# Designing a minibinder against a DUF4304 domain protein, one mutation at a time

Our target was a DUF4304 domain-containing protein from Acinetobacter; the sequence may be only one domain of it.

Target sequence: MDKKFISLLLRNQFYPLLKAQGFTKKADVFWQVDGEVIRIVDIQHFKKRHCFQINLGIHLIPLGEYVMGCTGRRLEFEKMRDYDCAWRGSIISGLVNDYDSDWSYTQSEQDAIQMVEFLVSEWDRQSQLFFGKMAQWPEDFIKKATQAIKEPIHPSEMCTLCYVSAAAGDLELVKDLAEVALPSVPERATSLKARLEAFLQDPSLAIPQITQ

Starting binder, a 67-residue minibinder: MTEEEKQKAELAAKVRAAIPEVGGKQPAARKELKRLLGAIEDPDIPISELERMRLYILVNLLGWDPD

The two are predicted to dock like this:
């Protein structure tokens, strides 16, 4: 099957589901703003591979523009893609293995219809697993940060949680996160190490500096 | 060789070099690097978008310096 037919199925069967959940299509992405939380759904087609992926993003207005683990300018969120977000996810097809996110165009119309029906049937469960735990600013994100003290996660995400904690006004939590994250920073991640060392010494450096 | 083809070849070399440096503890980042390597061959994806995808993987998933 080709992109044109798959896009017709998605428009008829999947897009209404996103719109009912409060997403609007702007340019090439679906997005919503819920308080300070930005949610992105991007449908990315790979025509040569005859598949598409459903990419998810969560971002926070208090972080501003977010590149390389830094904060900066006010967001133009109508232009955001999923990979501009602080957190990225995907909807799993399971085609090849349990973590495969390629959705095949398939060879026949009947298989494509069944594939899109499966996507629609999986959307609520999988999207809730990603969006539902990061729904309320600041409560859900501070909960992630305090959990990361007890059960450390990748130090890059712990650095993101430093920015989150500072934006929420909890500078002690910034210091705690930096202290816990530093021993697990990979040798190659020299910039991440320097940022976490700076936060440990002066946690106010994690406060987002957003300009207009 | 065009300038775009040269830029894509250089990007592919960087991505290929990064894949073995990702440990088994970071399968999501390795998966994304392999997908990026495949995306480089798509003529419909501009080099600027491929670089944004690479930066996200290196910085946000791995915590590396981008270069």
């Amino acid at each position: 099957m080709d992109k044109k037919f798959i896009s017709l199925l998605l428009r008829n069967q999947f897009y209404p589901l996103l719109k009912a959940q409060g997403f609007t299509k702007k340019a090439d992405v679906f997005w919503q703003v819920d308080g300070e939380v930005i949610r992105i759904v991007d449908i990315q087609h790979f025509k040569k591979r005859h598949c598409f992926q459903i990419n998810l993003g969560i971002h926070l207005i208090p972080l501003g523009e977010y590149v390389m683990g830094c904060t900066g300018r006010r967001l133009e969120f109508e232009k955001m893609r999923d990979y501009d977000c602080a957190w990225r996810g995907s909807i799993i097809s399971g085609l090849v293995n349990d973590y495969d996110s390629d959705w095949s165009y398939t060879q026949s119309e009947q298989d494509a219809i069944q594939m899109v029906e499966f996507l629609v049937s999986e959307w609520d469960r999988q999207s809730q697993l990603f969006f539902g735990k990061m729904a309320q600013w600041p409560e859900d994100f501070i909960k992630k940060a305090t959990q990361a003290i007890k059960e450390p996660i990748h130090p890059s995400e712990m650095c993101t949680l430093c920015y989150v904690s500072a934006a929420a006004g909890d500078l002690e939590l910034v210091k705690d996160l930096a202290e816990v994250a530093l021993p697990s920073v990979p040798e190659r991640a020299t910039s991440l190490k320097a940022r976490l060392e700076a936060f440990l010494q002066d946690p106010s450096l994690a406060i987002p500096q957003i300009t207009q | 060789m065009t300038e775009e083809e040269k830029q894509k070849a250089e990007l592919a070399a960087k991505v290929r070099a990064a894949i073995p440096e990702v440990g088994g503890k970071q399968p999501a980042a390795r998966k994304e690097l392999k997908r990026l390597l495949g995306a480089i061959e798509d003529p419909d994806i501009p080099i600027s978008e491929l670089e944004r995808m690479r930066l996200y993987i290196l910085v946000n998933l791995l915590g590396w310096d981008p270069d």

Everything that follows, structures and outcomes alike, was computed, and none of it was measured.

## 1. R35K

In the first step the parent, meaning the best design so far, was the starting binder, and the mutation was R35K in helix 2. Our model suggested that it did not affect recognition of the target. R35 had made only light contact with target Q53. K35 lay against Q53 more fully and hydrogen-bonded to target S101, though it sat near the like-charged R88 of the target. Elsewhere, the side chain of binder N60 gained a hydrogen bond to the backbone of target G69. Both residues are positively charged, which may be why the swap was neutral. The parent stayed.

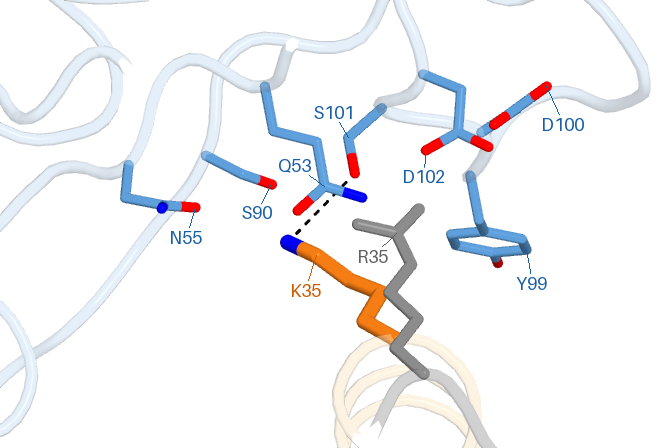
Close-up of R35K, with the old side chain in gray, the new one in orange and target residues, including Q53 and S101, in blue. These views use one predicted model apiece and draw its polar contacts as dashes; a bond that most other predictions lack is treated as absent in the text.

## 2. D44S

Next came D44S, in a binder loop. Under this mutation, the predicted affinity moved downward, by a plain margin. D44 had formed a salt bridge with target K47. The serine variant gave no pose we could trust, so its own contacts can't be read. Still, serine carries no charge and could not have kept that salt bridge, which is a likely part of the cost. The parent was unchanged.

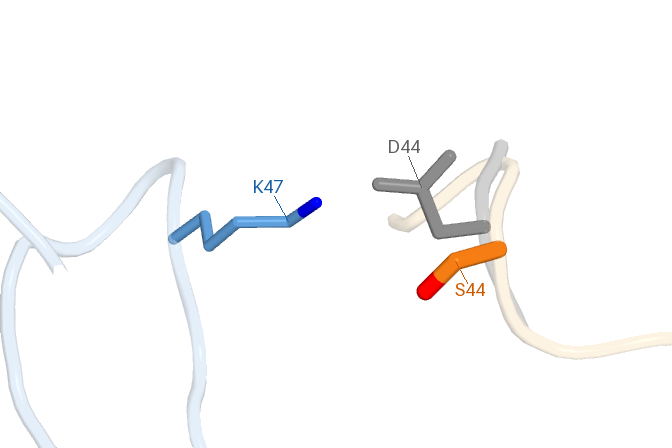
Close-up of D44S, laid onto the earlier design's pose, with target K47 drawn.

## 3. L62W

The third mutation was L62W, near the end of helix 3. With it in place, predicted binding to the target was far weaker than for the parent. L62 had held no lasting contact with the target, and the tryptophan variant produced no dependable pose. The contacts therefore don't explain the loss. One inference is that the larger side chain disturbed the binder itself. We kept the parent.

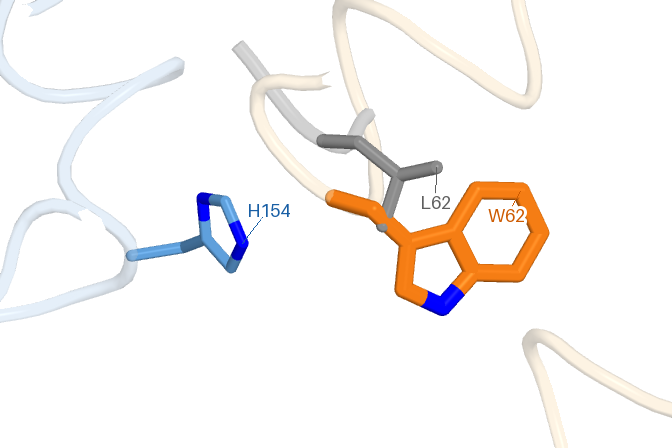
Close-up of L62W, with target H154 drawn.

## 4. G63F

One residue along, in the loop after helix 3, the mutation was G63F. There was reason to expect much weaker binding from it, on the model's account. G63 had lightly touched target A189 and L192. No reliable pose came back for F63, so we could not see where the ring went. Glycine has no side chain and phenylalanine has a large one, so crowding is a plausible reason. The parent carried on.

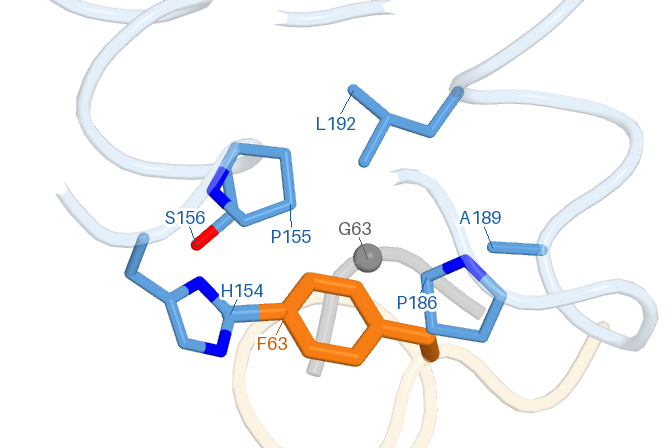
Close-up of G63F, with target residues including A189 and L192 drawn.

## 5. W64D

Then W64D, in the same loop. The affinity flag, again a prediction, read down, and by a large margin. W64 had rested its broad aromatic surface on target R188. Aspartate brought a charge opposite to that arginine's, but the model could not place the variant with confidence. The loss of aromatic surface probably mattered, and the new charge evidently did not make up for it. The parent remained.

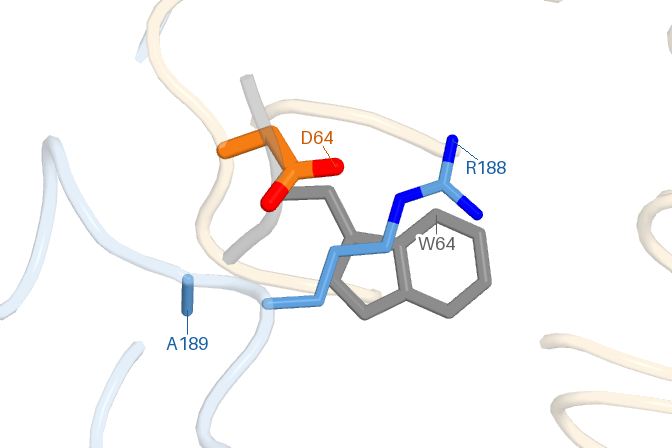
Close-up of W64D, laid onto the earlier design's pose, with target R188 and A189 drawn.

## 6. E21Q

The sixth step went to helix 1, with E21Q. Our model suggested no effect on recognition of the target. E21 had made a salt bridge with target R188, the same arginine that W64 covers. Q21 gave up the charge but still reached R188 through a hydrogen bond. Keeping a polar link there may have been enough. The parent held its place.

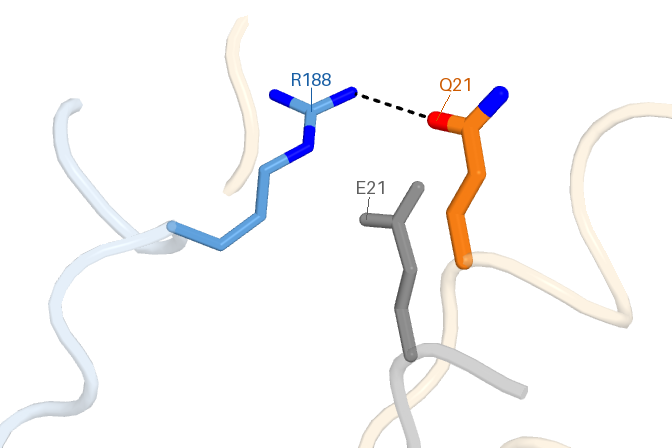
Close-up of E21Q, with target R188 drawn.

## 7. E49D

In helix 3, the mutation was E49D. Under it, the predicted affinity did not move. E49 had paired with target R81 in a salt bridge and hydrogen-bonded to target Y83. The shorter D49 lost the salt bridge, kept the hydrogen bond and also nestled against Y83. The acid was preserved, along with one of its two polar contacts, which could account for the even result. The parent was not replaced.

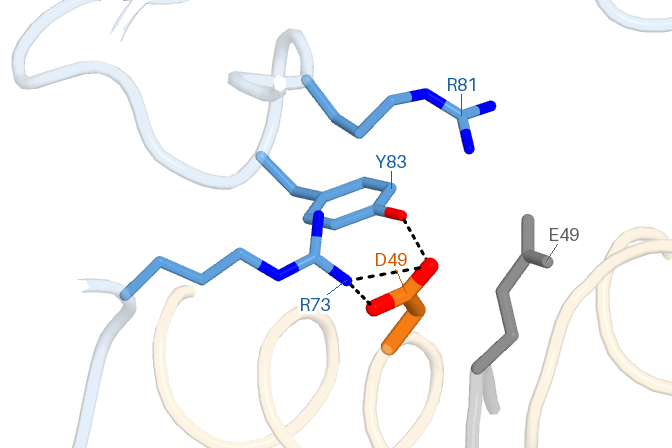
Close-up of E49D, with target R73, R81 and Y83 drawn.

## 8. L62F

We returned to position 62 with L62F. With this mutation in place, predicted binding was far weaker than for the parent. As before, the leucine had no stable target contact to lose, and the phenylalanine variant yielded no trustworthy pose. The contacts were silent again. Like tryptophan, phenylalanine is a bulkier, aromatic replacement, so a disturbance within the binder is a fair guess, but only a guess. The parent stayed put.

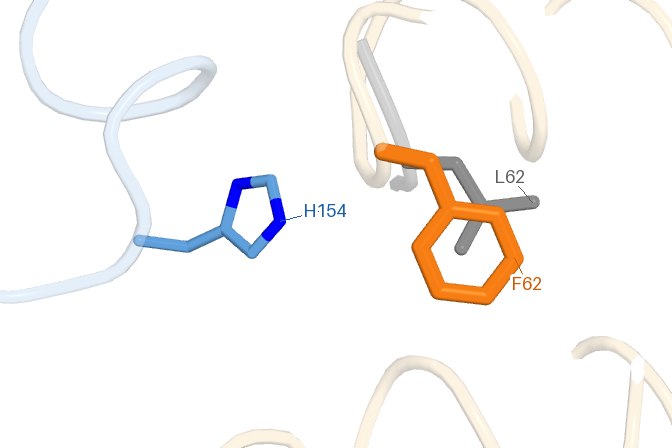
Close-up of L62F, with target H154 drawn.

## 9. M53H

The ninth mutation was M53H, in the middle of helix 3. There was reason to expect stronger binding from it, the model's gain being plain in size. M53 had packed against target Y83, and H53 did the same. Nearby, the side chain of N60 gained a hydrogen bond to the backbone of target M68, while N60's own backbone lost one to target S156. Histidine offers a compact, polar ring where methionine has a flexible, greasy chain, and that may suit the tyrosine better. M53H was carried forward, so the parent now had H53.

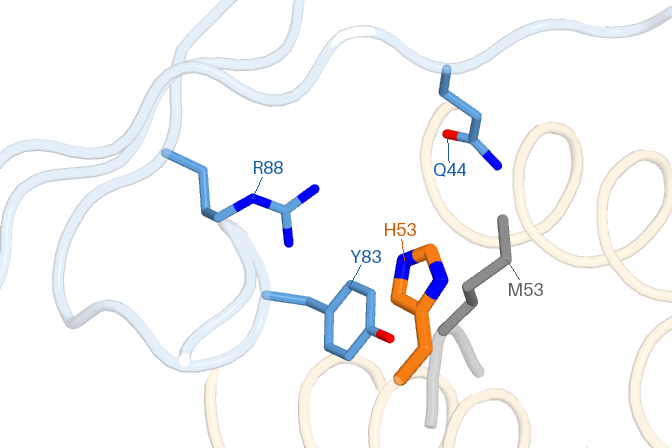
Close-up of M53H, with target Q44, Y83 and R88 drawn.

## 10. E49M

On that new parent, position 49 was tried again, with E49M. The predicted affinity flag was down, by a wide margin. E49 had been in a salt bridge with target R81; M49 could only lie against R81 and Y83. Other contacts were reshuffled: D65 gained hydrogen bonds to target S191, and N60's backbone regained its bond to S156, but N60's side chain lost M68, and the backbones of V59 and G63 lost bonds to R195 and S191. Since aspartate had been tolerated here, losing the negative charge opposite R81 is the likeliest reason. The parent kept E49.

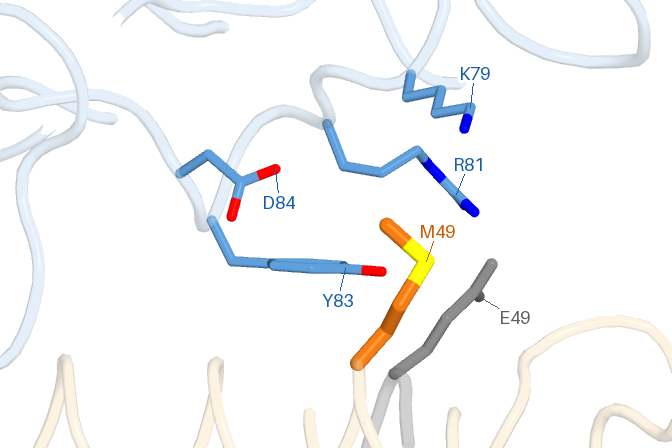
Close-up of E49M, with target K79, R81, Y83 and D84 drawn.

## 11. Y56N

Next was Y56N, one helical turn from H53. Our model suggested that it enhanced recognition of the target, and strongly. Y56 had packed over target Y83 and R88. N56 traded that surface for two hydrogen bonds, one to the backbone of Y83 and one to R88. Around it, L61 came to rest on R88, Q26 settled against H154, and D65 bonded to the backbone of S191. Backbone bonds from V59 and G63 were lost, as was the close approach of R35 to R88. A small polar side chain may simply fit this spot better than a large ring. Y56N joined M53H in the parent.

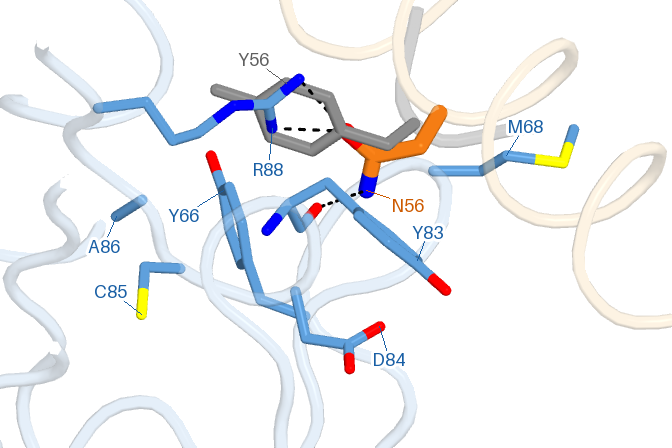
Close-up of Y56N, with target residues including Y83 and R88 drawn.

## 12. G38D

In helix 2, the mutation was G38D. Under it, the predicted affinity stayed level. G38 had barely met target F46 and R49. D38 packed on both and added a salt bridge with target R49, while binder E41 gained one with target K48. Opposite charges explain the new pairings, but the contacts don't explain why they brought no benefit. The parent was retained.

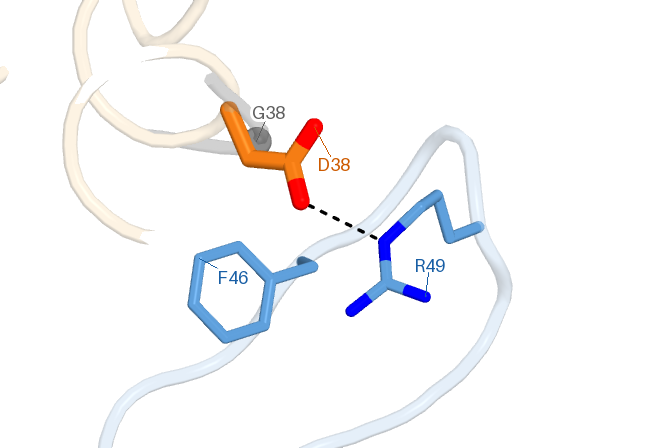
Close-up of G38D, with target F46 and R49 drawn.

## 13. I57V

Then I57V, in helix 3. With it in place, predicted binding was about the same as for the parent. I57 had grazed target R88, and V57 grazed it too. The two side chains are both greasy and differ little in size, so an even result is unsurprising. The parent did not change.

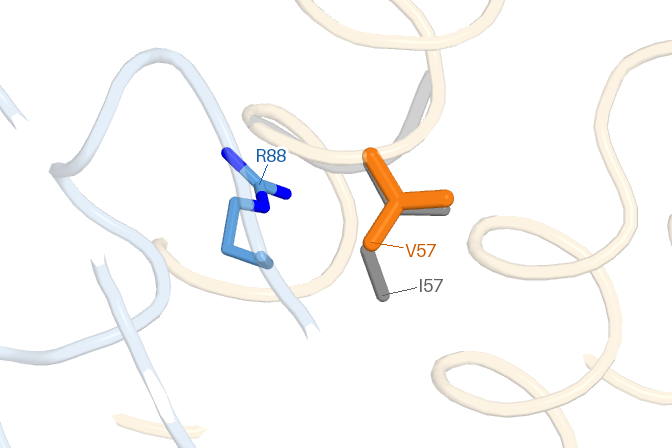
Close-up of I57V, with target R88 drawn.

## 14. R52L

Also in helix 3, the mutation was R52L. There was reason to expect much weaker binding, according to the model. R52 had lain on target Y83 and held a salt bridge with target D84. L52 managed only a slight touch on V67. L55 did pick up contact with M68, and R35 no longer sat near the like-charged R81. Leucine cannot pair with an acid, so the lost charge is a likely cause. The parent kept R52.

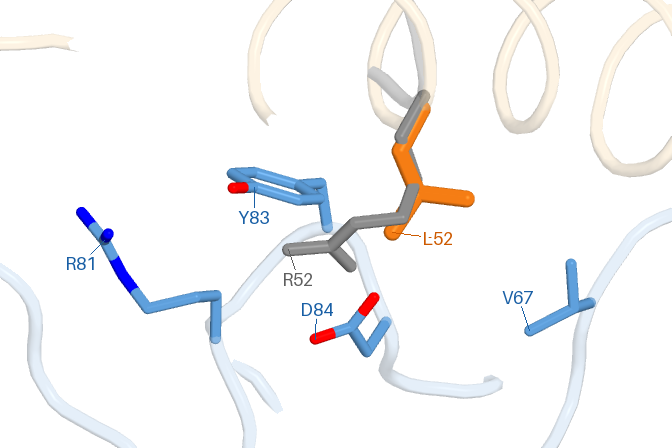
Close-up of R52L, with target V67, R81, Y83 and D84 drawn.

## 15. L37F

Back in helix 2, we looked at L37F. The modelled affinity flag was down, and far down. L37 had only brushed target R49, and no credible pose emerged for F37. So little contact was at stake that the interface doesn't account for the drop. The added bulk may have upset the binder's own packing. The parent was left alone.

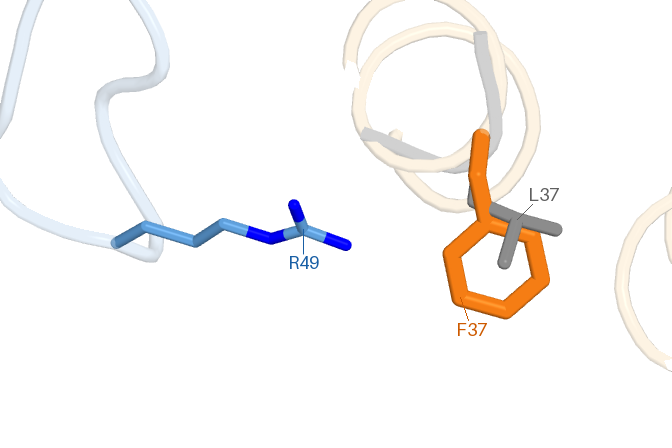
Close-up of L37F, laid onto the earlier design's pose, with target R49 drawn.

## 16. A39Y

The next mutation was A39Y, also in helix 2. Our model suggested that it badly hindered recognition of the target. A39 had lightly touched target Q44 and F46. Y39 made far more: hydrogen bonds to D42, N55 and D82, and packing on Q44 and Y83. But the whole pose shifted. R35 lost its salt bridge with D42 and its bond to Q44, gaining one to N55, and K31 lost the backbone of Y99. The large ring probably forced its way in at the expense of those contacts. The parent kept A39.

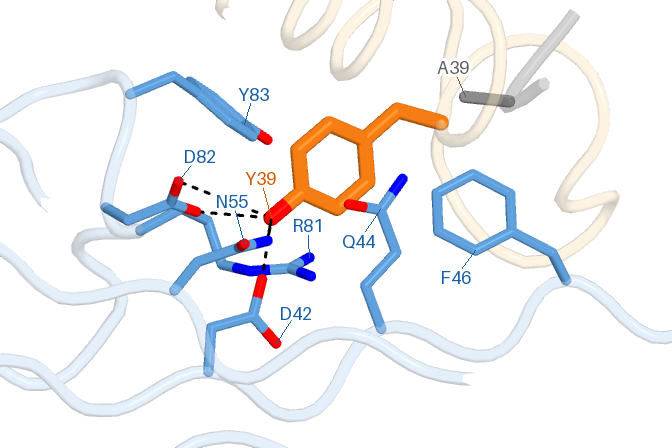
Close-up of A39Y, with target residues including D42, N55, D82 and Y83 drawn.

## 17. E32Y

Still in helix 2, the mutation was E32Y. Under it, the predicted affinity fell a long way. E32 had formed a salt bridge with target R88; Y32 packed on R88 instead. R35 gained a bond to N55 but lost its salt bridge with D42, K31 lost S101, and N56 moved against Y83. Tyrosine has no negative charge to offer an arginine, which probably hurt. The parent kept E32.

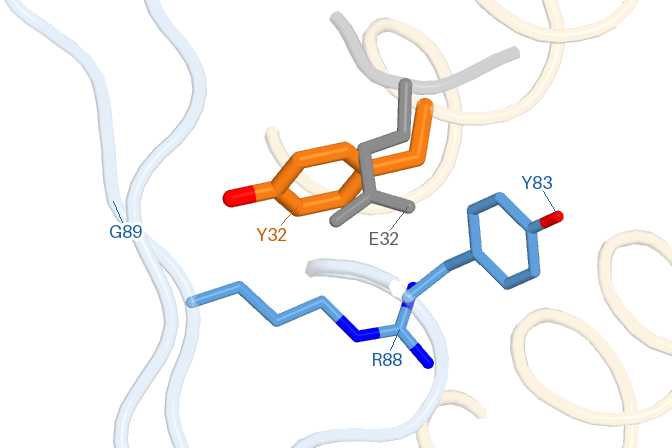
Close-up of E32Y, with target Y83, R88 and G89 drawn.

## 18. H53Y

The last step revisited position 53, with H53Y. With it in place, predicted binding was far weaker than for the parent. Both H53 and Y53 packed on target Y83, so that contact doesn't separate them. K31 lost its bond to the backbone of Y99, and R35 moved away from R81. Tyrosine is the larger ring, and its size may have been the trouble. The parent stood.

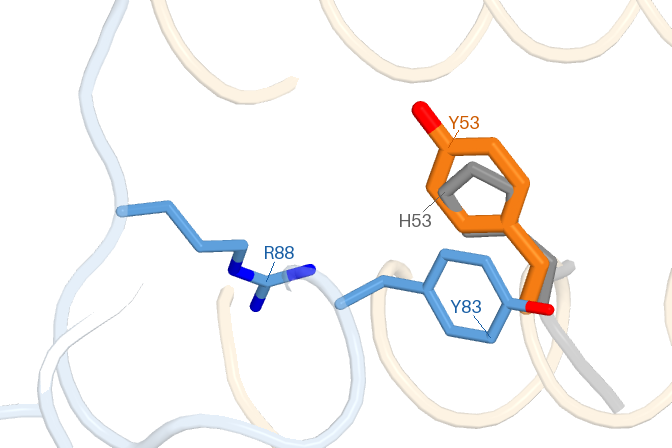
Close-up of H53Y, with target Y83 and R88 drawn.

## Where we ended

The best design overall was the starting binder with M53H and Y56N, predicted to bind far more strongly than the start.

Final binder: MTEEEKQKAELAAKVRAAIPEVGGKQPAARKELKRLLGAIEDPDIPISELERHRLNILVNLLGWDPD

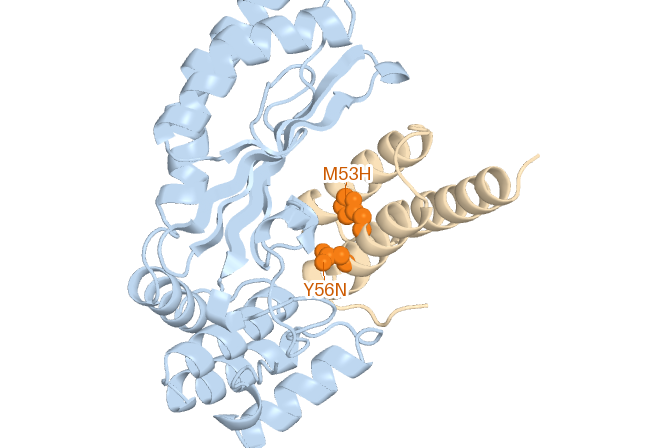
The whole final complex, with the target in pale blue, the binder in pale orange and the side chains that differ from the start as orange spheres.

## What this target wants from a binder

The predictions favored matching the target's charges. Acids belonged at 32, facing R88, and at 49, facing R81, where aspartate served as well as glutamate but methionine did not. An arginine belonged at 52, facing D84. At 35 either basic residue was tolerated, though lysine was tried only in the starting design. Position 44 favored its acid over serine, and at 21 a polar glutamine was enough to hold R188.

Around Y83, the predictions favored histidine at 53, over both methionine and tyrosine, and a small polar asparagine at 56. W64 was best left as a broad aromatic cover for R188.

The main thing to avoid was added bulk: large aromatics at 37, 39, 62 and 63 were all predicted to be costly, though for 37 and 62 the contacts don't show why. Positions 38 and 57 accepted their changes without gain. And A39Y left a useful warning: new contacts don't help if they displace the ones already working.